# Fitting a minibinder to a bacterial PAP2-family protein

The surface this binder covers is mostly helical: a stretch of alanines and larger hydrophobic side chains, bordered by polar and charged groups, some on loops. It belongs to a bacterial phosphatidic acid phosphatase type 2/haloperoxidase domain-containing protein.

Target sequence: MTHEDVFRPVQLVAPAVLLGTGTAIHCFAHESLDYAVSDRFAAWRGTAPEFEADDYVQYLPYAFVLGLGFLGPEADHKFWERTVEVAFTAASLVIVTQSMKHLISSPRPNGADDHSFPSGHTATAFAGAELVRMEYGLCWGAAAYTIATGVAFLRIYNRWHYFSDVVAGAGVGILCAHIGEWLLPPVKRLLGPDVALAPTLDPVSGGVCATLAMKF

Starting minibinder, 63 residues: SEEAKFPFKIILIVALAAFIIVDNADDSPEEIAEKVKEGTEEVLEMNDDELFDLFMKLKDQNP

This is the structural model for those sequences.
Amino acid sequence: MTHEDVFRPVQLVAPAVLLGTGTAIHCFAHESLDYAVSDRFAAWRGTAPEFEADDYVQYLPYAFVLGLGFLGPEADHKFWERTVEVAFTAASLVIVTQSMKHLISSPRPNGADDHSFPSGHTATAFAGAELVRMEYGLCWGAAAYTIATGVAFLRIYNRWHYFSDVVAGAGVGILCAHIGEWLLPPVKRLLGPDVALAPTLDPVSGGVCATLAMKF
Amino acid sequence: SEEAKFPFKIILIVALAAFIIVDNADDSPEEIAEKVKEGTEEVLEMNDDELFDLFMKLKDQNP
């Protein structure tokens, strides 16, 4: 596995392409491509009810990030490090997606509000999928990205978002996963040198050591 | 289950802090820091039902 916690410009390529493409469609093809995709999904869905799996499946990649390392696959980072990455990825997602939604004010296909661009569920799912790829490699990453793509599909199917919203959301998500990864080294320096020792002692019987540390 | 609950609390605290910062961006840094501190203390004291309710509230704020 590569060490993704050090910034490299290539890490920005996928986020820039996805966010740029989503933004370009939103600005220049909204009434054509976005509406066409939205109308096609609406015709396909017809009178069927929403399929609300996306509300929960968006978090499945995070269960992989935190949990797979206990089930056989080898994690690139310790459990507390994966927890920190997830936490800061989540904070980054909130800040970026909420800021963009308020600044751009795009009406949703279902008319619920003006916070369509970008898709928060898609960003959450793709951020989780990128964390899985960085942590467990390409095979697990591919499975997580398949799940995230399913979330993006359901956002359009359920009339919450346009195509541009999910494309931009995917870009935001991947970017935020890298932000969470880039923040890990400075957080480790702030927490001090003993964090790695506490989590390895015995999580069950060593509960006192784990409690001593935010640093477990 | 305590070990699983503790990482969940950390993630929720950090996500909640991010929402507080965004929702109160016009406040002074000192006011934001106090709101974040109060939110952190509340989450640390929450039981399982309260944690799940917070999770659902935060989830619903970013549809």

All structures and binding outcomes here are computed predictions, not measurements. Each design is built from and compared with the best so far, called the incumbent. Substitutions always refer to the binder.

## Design 1

Q: What happens when p.Ala18Ser, p.Lys59Gln and p.Asn62Leu enter the starting sequence?

A: Predicted affinity decreases sharply, and the binder has no reliable placement. Ala18 in helix 1 had rested on target Ala91, Val94 and Ile95. In helix 3, Lys59 had formed a salt bridge with target Asp55, and Asn62 hydrogen bonds with target Thr97 and Gln98. Glutamine lacks the charge and leucine the polar side chain, so either may contribute.

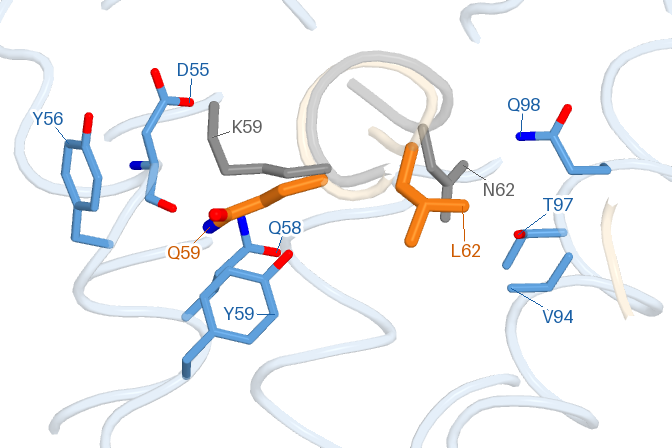
Binder p.Asn62Leu and p.Lys59Gln are overlaid on the earlier pose, old side chains gray and new ones orange, with target residues including Asp55, Thr97 and Gln98 blue. Here and below, any dashes link polar atoms that lie close in one sampled model; the text counts only contacts that most of the models share.

## Design 2

Q: How do p.Pro7Tyr, p.Val22Trp and p.Gln61Ser fare?

A: They score far below the incumbent, with no dependable pose. Binder Pro7 had nestled against target Phe79 and Thr83, and Val22 against target Ile95; large rings may crowd these spots. Binder Gln61 had bonded to target Gln98 through its backbone, which serine could also do.

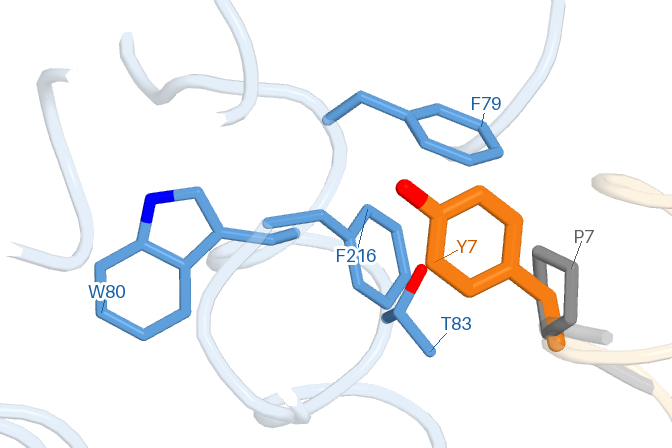
Laid onto the earlier pose, p.Pro7Tyr appears beside target Phe79, Trp80 and Thr83.

## Design 3

Q: What follows from p.Phe6Tyr and p.Phe19Glu, both in helix 1?

A: A predicted loss, and an uncertain pose. Binder Phe6 had leaned on target Phe216, and Phe19 on target Val94 and Gln98. Both replacements add polarity, and a charge beside valine may be especially costly.

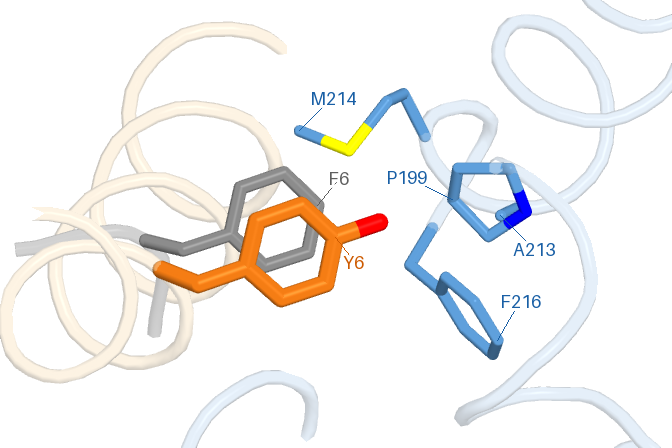
Target Pro199, Met214 and Phe216 are drawn around p.Phe6Tyr.

## Design 4

Q: What about p.Phe6Met with p.Val14Ile?

A: This is a predicted gain, and it becomes the incumbent. Binder Ile14 keeps valine's contact with target Ala87 and also reaches Phe88. Binder Met6 only grazes target Thr211, where phenylalanine had met Phe216. Either substitution could be responsible.

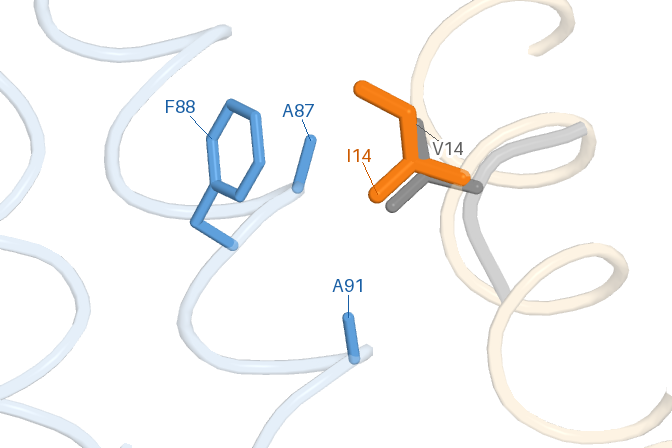
Binder p.Val14Ile is shown with target Ala87, Phe88 and Ala91.

## Design 5

Q: Where do p.Ile10Leu, p.Ala18Gly and p.Phe19Gln place the binder?

A: It scores above the incumbent, and all three carry forward. Binder Gln19 still lies against target Val94 and adds a hydrogen bond to Gln98 that phenylalanine's ring could not offer. Binder Leu10 brushes target Val84 as well as Thr83 and Ala87, while Gly18 only skims alanine's former patch.

The pose shifts, perhaps because glycine leaves room, and binder Met56 and Asn62 lose contacts with target Tyr56 and Gln98, respectively.

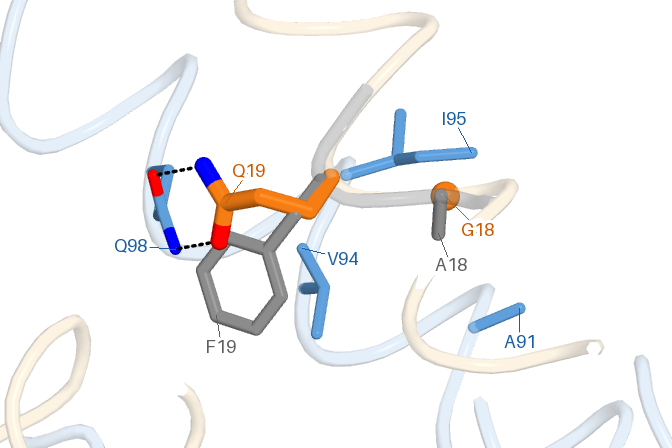
Binder p.Ala18Gly and p.Phe19Gln appear with target Ala91, Val94, Ile95 and Gln98.

## Design 6

Q: What comes of p.Ile11Arg, p.Gly18Pro and p.Val22Leu?

A: They are expected to reduce affinity greatly, and no convincing pose emerges. Arginine brings charge to where binder Ile11 had met target Thr83, Val86 and Ala87. Proline, lacking a backbone amide hydrogen, may distort helix 1, while leucine adds bulk near target Ile95.

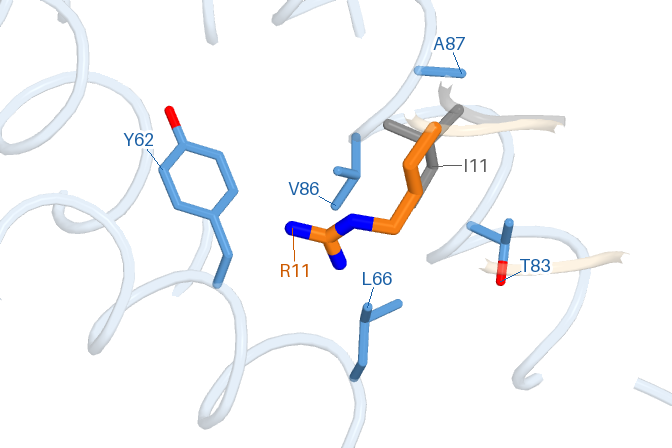
On the earlier pose, p.Ile11Arg is drawn with target Leu66, Thr83, Val86 and Ala87.

## Design 7

Q: How does the binder respond to p.Gln61Lys, p.Asn62Gln and p.Pro63Arg at its C-terminus?

A: Predicted affinity increases, giving a new incumbent. Binder Gln62 keeps the hydrogen bond to target Thr97, adds one to Gln98 and rests on Val94, plausibly through its longer reach. The backbone of binder Lys61 also bonds to Gln98.

Binder Arg63 lies against target Trp160, with backbone hydrogen bonds to Lys101 and Arg108, whereas proline's went to Lys101, Gly120 and His161. No single substitution can take the credit.

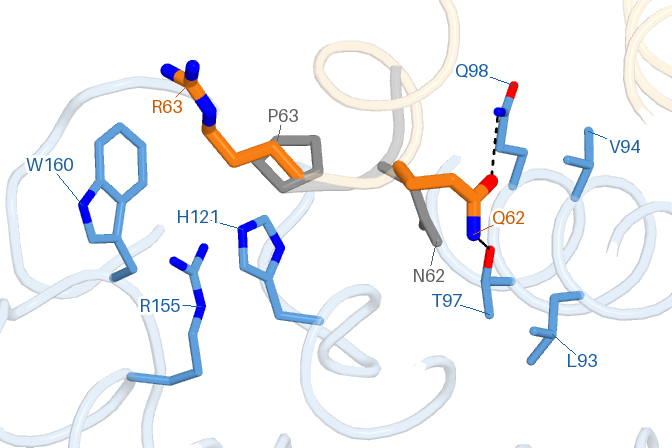
Binder p.Pro63Arg and p.Asn62Gln are shown among target Val94, Thr97, Gln98 and Trp160.

## Design 8

Q: What is the effect of p.Gln19Asn with p.Asp23His?

A: A large predicted loss, with the pose unresolved. Asparagine may be too short to reproduce binder Gln19's contacts with target Val94 and Gln98. Binder Asp23 had no stable target contact, though replacing it could affect the binder's own structure.

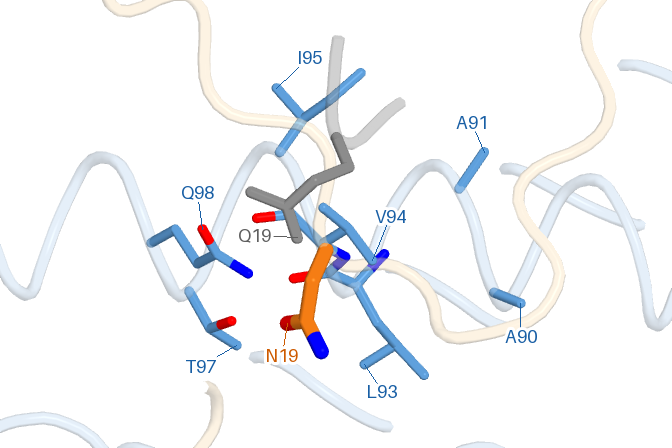
Superimposed on the earlier pose, p.Gln19Asn appears near target Val94, Thr97 and Gln98.

## Design 9

Q: How do p.Gln19Ile, p.Leu44Gln and p.Gln62Phe compare with the incumbent?

A: They score far below it and cannot be placed reliably. The binder loses the amides that had bonded to target Thr97 and Gln98. Its Leu44, in helix 2, had no lasting target contact, so any effect there is probably indirect.

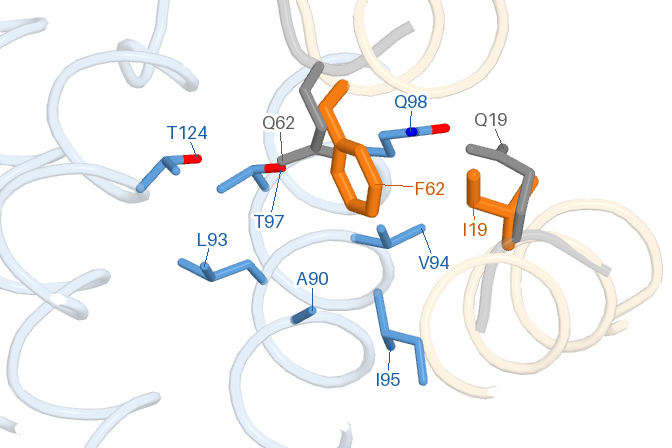
Binder p.Gln62Phe and p.Gln19Ile are set on the earlier pose beside target Val94, Thr97 and Gln98.

## Design 10

Q: What does p.Val22Tyr do alone?

A: It is expected to reduce affinity. Valine had lightly touched target Val94, Ile95, Gln98 and Ser99. Tyrosine presses against Gln98 and Ser99 and hydrogen-bonds to the Gln98 backbone, but binder Lys61 loses its own bond to that residue. The new contacts apparently cost more than they return.

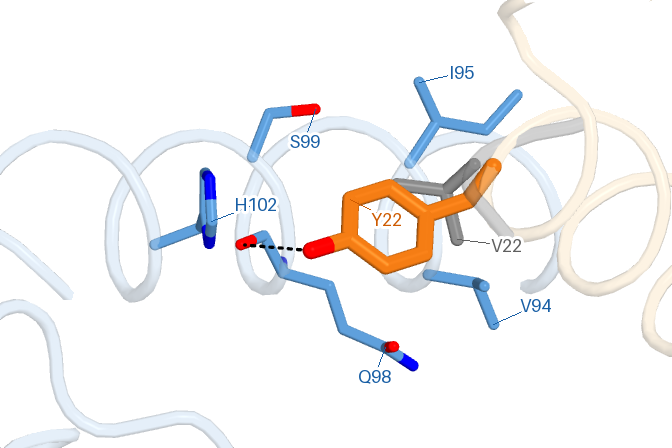
Target Ile95, Gln98, Ser99 and His102 are drawn with p.Val22Tyr.

## Design 11

Q: What happens when p.Ile14Val restores the starting residue?

A: Predicted affinity is essentially unchanged, and the incumbent keeps Ile14. Both side chains meet target Ala87 and Phe88, so isoleucine's extra carbon seems dispensable here.

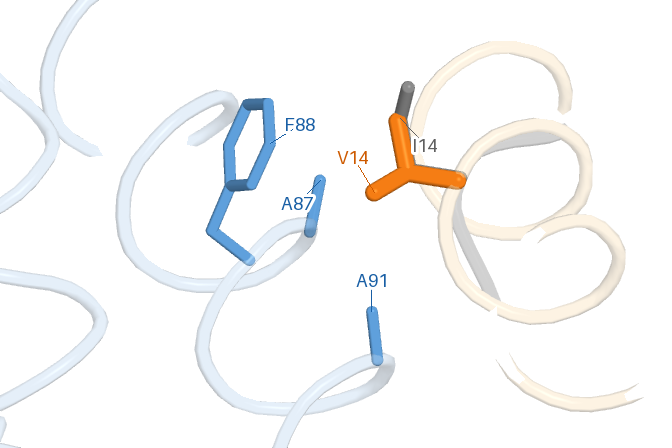
Binder p.Ile14Val appears beside target Ala87, Phe88 and Ala91.

## Design 12

Q: How does p.Gly18Trp fare alongside p.Arg63Glu?

A: Predicted affinity decreases steeply, leaving no trustworthy pose. Tryptophan probably cannot fit where glycine faced target Ala91, Val94 and Ile95. Glutamate reverses the charge near target Lys101 and Arg108; that might seem attractive, but its effect cannot be separated from tryptophan's.

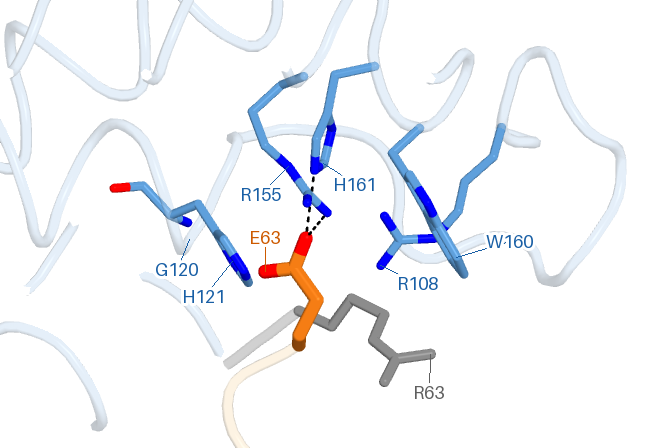
Binder p.Arg63Glu is shown with target Arg108, Arg155, Trp160 and His161.

## Design 13

Q: What results from p.Glu3Ile and p.Ala15Tyr in helix 1?

A: The pair scores far below the incumbent. Binder position 3 has no stable target contact before or after. Binder Tyr15 presses on target Ala90 and Val94, which alanine only brushed, while Lys59 loses its salt bridge to target Asp55. The ring may act as a wedge.

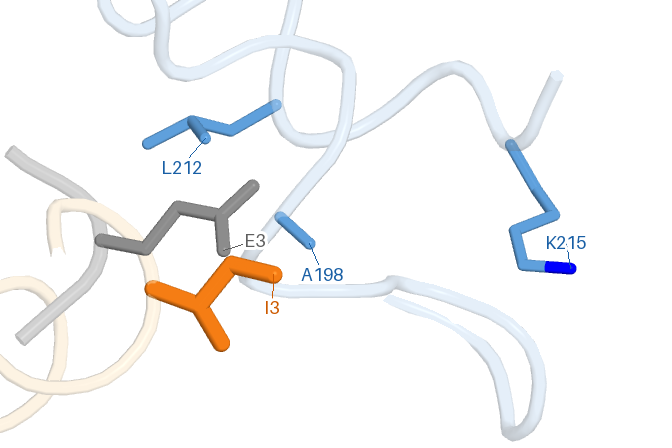
Target Ala198, Leu212 and Lys215 accompany p.Glu3Ile.

## Design 14

Q: Where do p.Leu10Val and p.Lys61Ala land?

A: They score about level with the incumbent, which stays. Binder Val10 settles on target Thr83 in place of leucine's lighter, wider contacts. Binder Ala61 retains the backbone hydrogen bond to target Gln98, suggesting that lysine's side chain matters little.

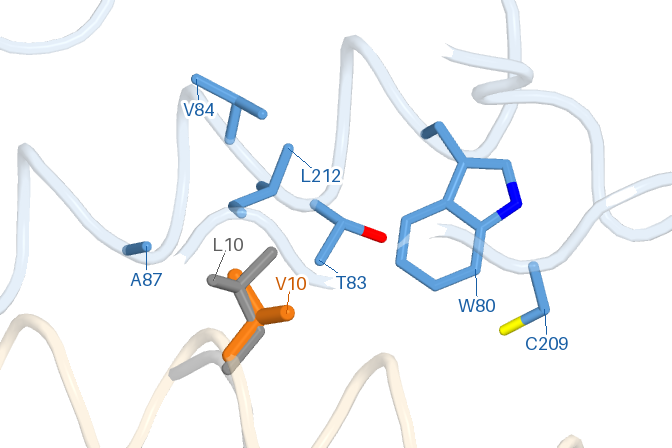
Binder p.Leu10Val is drawn near target Thr83, Val84 and Ala87.

## Design 15

Q: What if p.Val22Tyr is paired with p.Gln62Phe?

A: The predicted loss is large, and the binder's placement is doubtful. Tyrosine alone cost less in design 10, which points to further harm from phenylalanine, probably because it cannot make glutamine's hydrogen bonds to target Thr97 and Gln98.

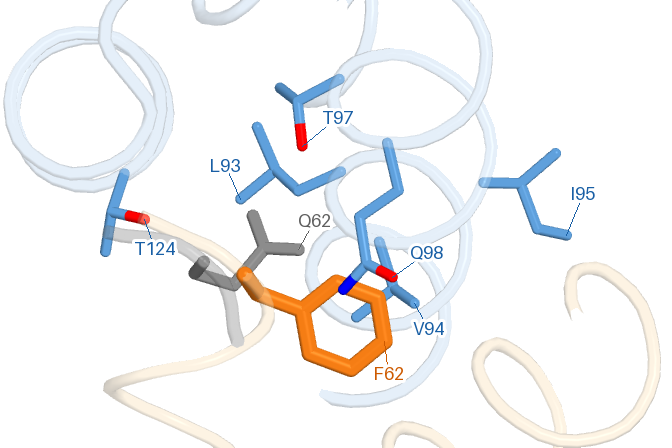
Overlaid on the earlier pose, p.Gln62Phe sits among target Val94, Thr97, Gln98 and Thr124.

## Design 16

Q: What do p.Ile21Arg, p.Asp23Glu and p.Arg63Gln bring?

A: They are expected to reduce affinity markedly, and the pose is unsettled. Binder Ile21 had covered target Ile95, an unlikely partner for a charged group. Replacing binder Arg63 may also disturb the contact with target Trp160, while Asp23 had no steady partner to lose.

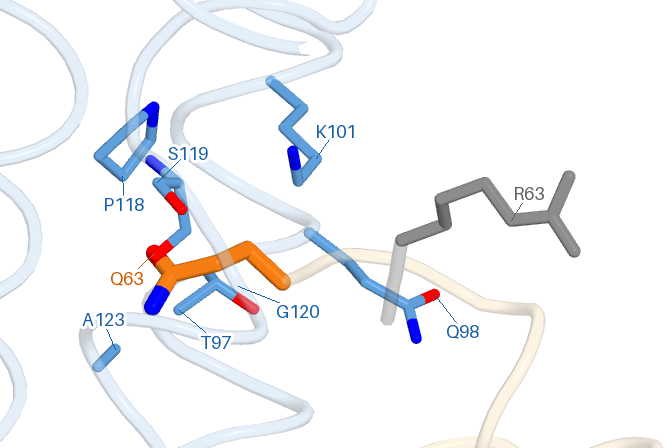
Binder p.Arg63Gln is placed on the earlier pose near target Thr97, Lys101 and Gly120.

## Design 17

Q: What happens when p.Ile14Gly removes a side chain from helix 1?

A: Predicted affinity increases, and this design takes over as incumbent. Isoleucine had rested on target Ala87 and Phe88; glycine merely skims Ala87, Ala90 and Ala91. Binder Ile11 also loses contact with target Thr83 and Ala87, and binder Gln19 its hydrogen bond to target Gln98. These contacts do not explain the gain, though a flatter helix face may sit better against the alanines.

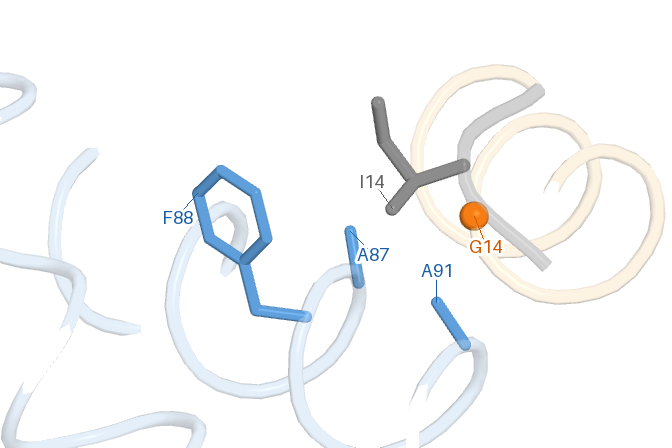
Target Ala87, Phe88 and Ala91 are shown around p.Ile14Gly.

## Design 18

Q: How do p.Glu3Leu, p.Ile11Met and p.Gly18Glu perform together?

A: They score far below the incumbent, without a credible pose. Glutamate puts bulk and charge against target Ala91, Val94 and Ile95, a plausible cause. Methionine may also alter binder Ile11's fit with target Val86, whereas binder Glu3 had no regular contact.

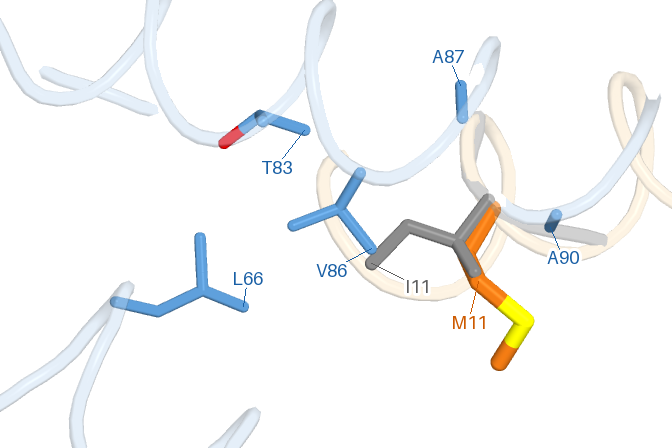
On the earlier pose, p.Ile11Met appears with target Leu66, Thr83, Val86 and Ala90.

## The resulting binder

Design 17 is the best overall and scores far above the start, with a confidently modelled interface. Relative to the start, it carries p.Phe6Met, p.Ile10Leu, p.Val14Gly, p.Ala18Gly, p.Phe19Gln, p.Gln61Lys, p.Asn62Gln and p.Pro63Arg.

Final sequence: SEEAKMPFKLILIGALAGQIIVDNADDSPEEIAEKVKEGTEEVLEMNDDELFDLFMKLKDKQR

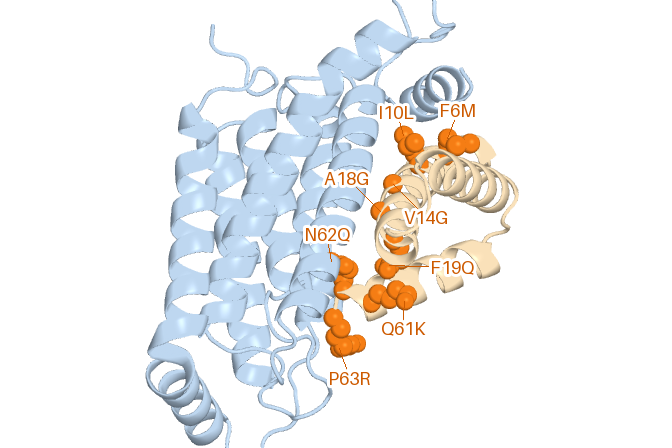
The whole final complex shows the target in pale blue and the binder in pale orange, with side chains that differ from the start as orange spheres.

## What this target wants from a binder

Along helix 1, the predictions favor nonpolar side chains flanking a flat center. Binder Pro7 meets target Phe79, Leu10 meets target Thr83, Val84 and Met214, Ile11 meets target Val86, and Ile21 and Val22 cover target Ile95. Between them, glycine is favored at binder positions 14 and 18, although only 14 is tested alone. Glutamine appears to suit position 19, against target Val94.

Toward the C-terminus, binder Phe55 and Lys59 rest on target Tyr59, and the predictions favor a polar tip. Position 61 bonds through its backbone and seems to tolerate alanine, while 62 is best served by glutamine reaching target Thr97 and Gln98. Binder Arg63 lies on target Trp160, makes backbone hydrogen bonds to Arg108 and His161, and forms a salt bridge with Asp55, despite the like charge of target Arg155 nearby.

The predictions disfavor aromatic rings at binder positions 22 and 62. On the weaker evidence of combined substitutions, they also argue against bulk at 15, against bulk, proline or charge at 18, and against charge at 11, 19 or 21, where the binder faces hydrophobic side chains.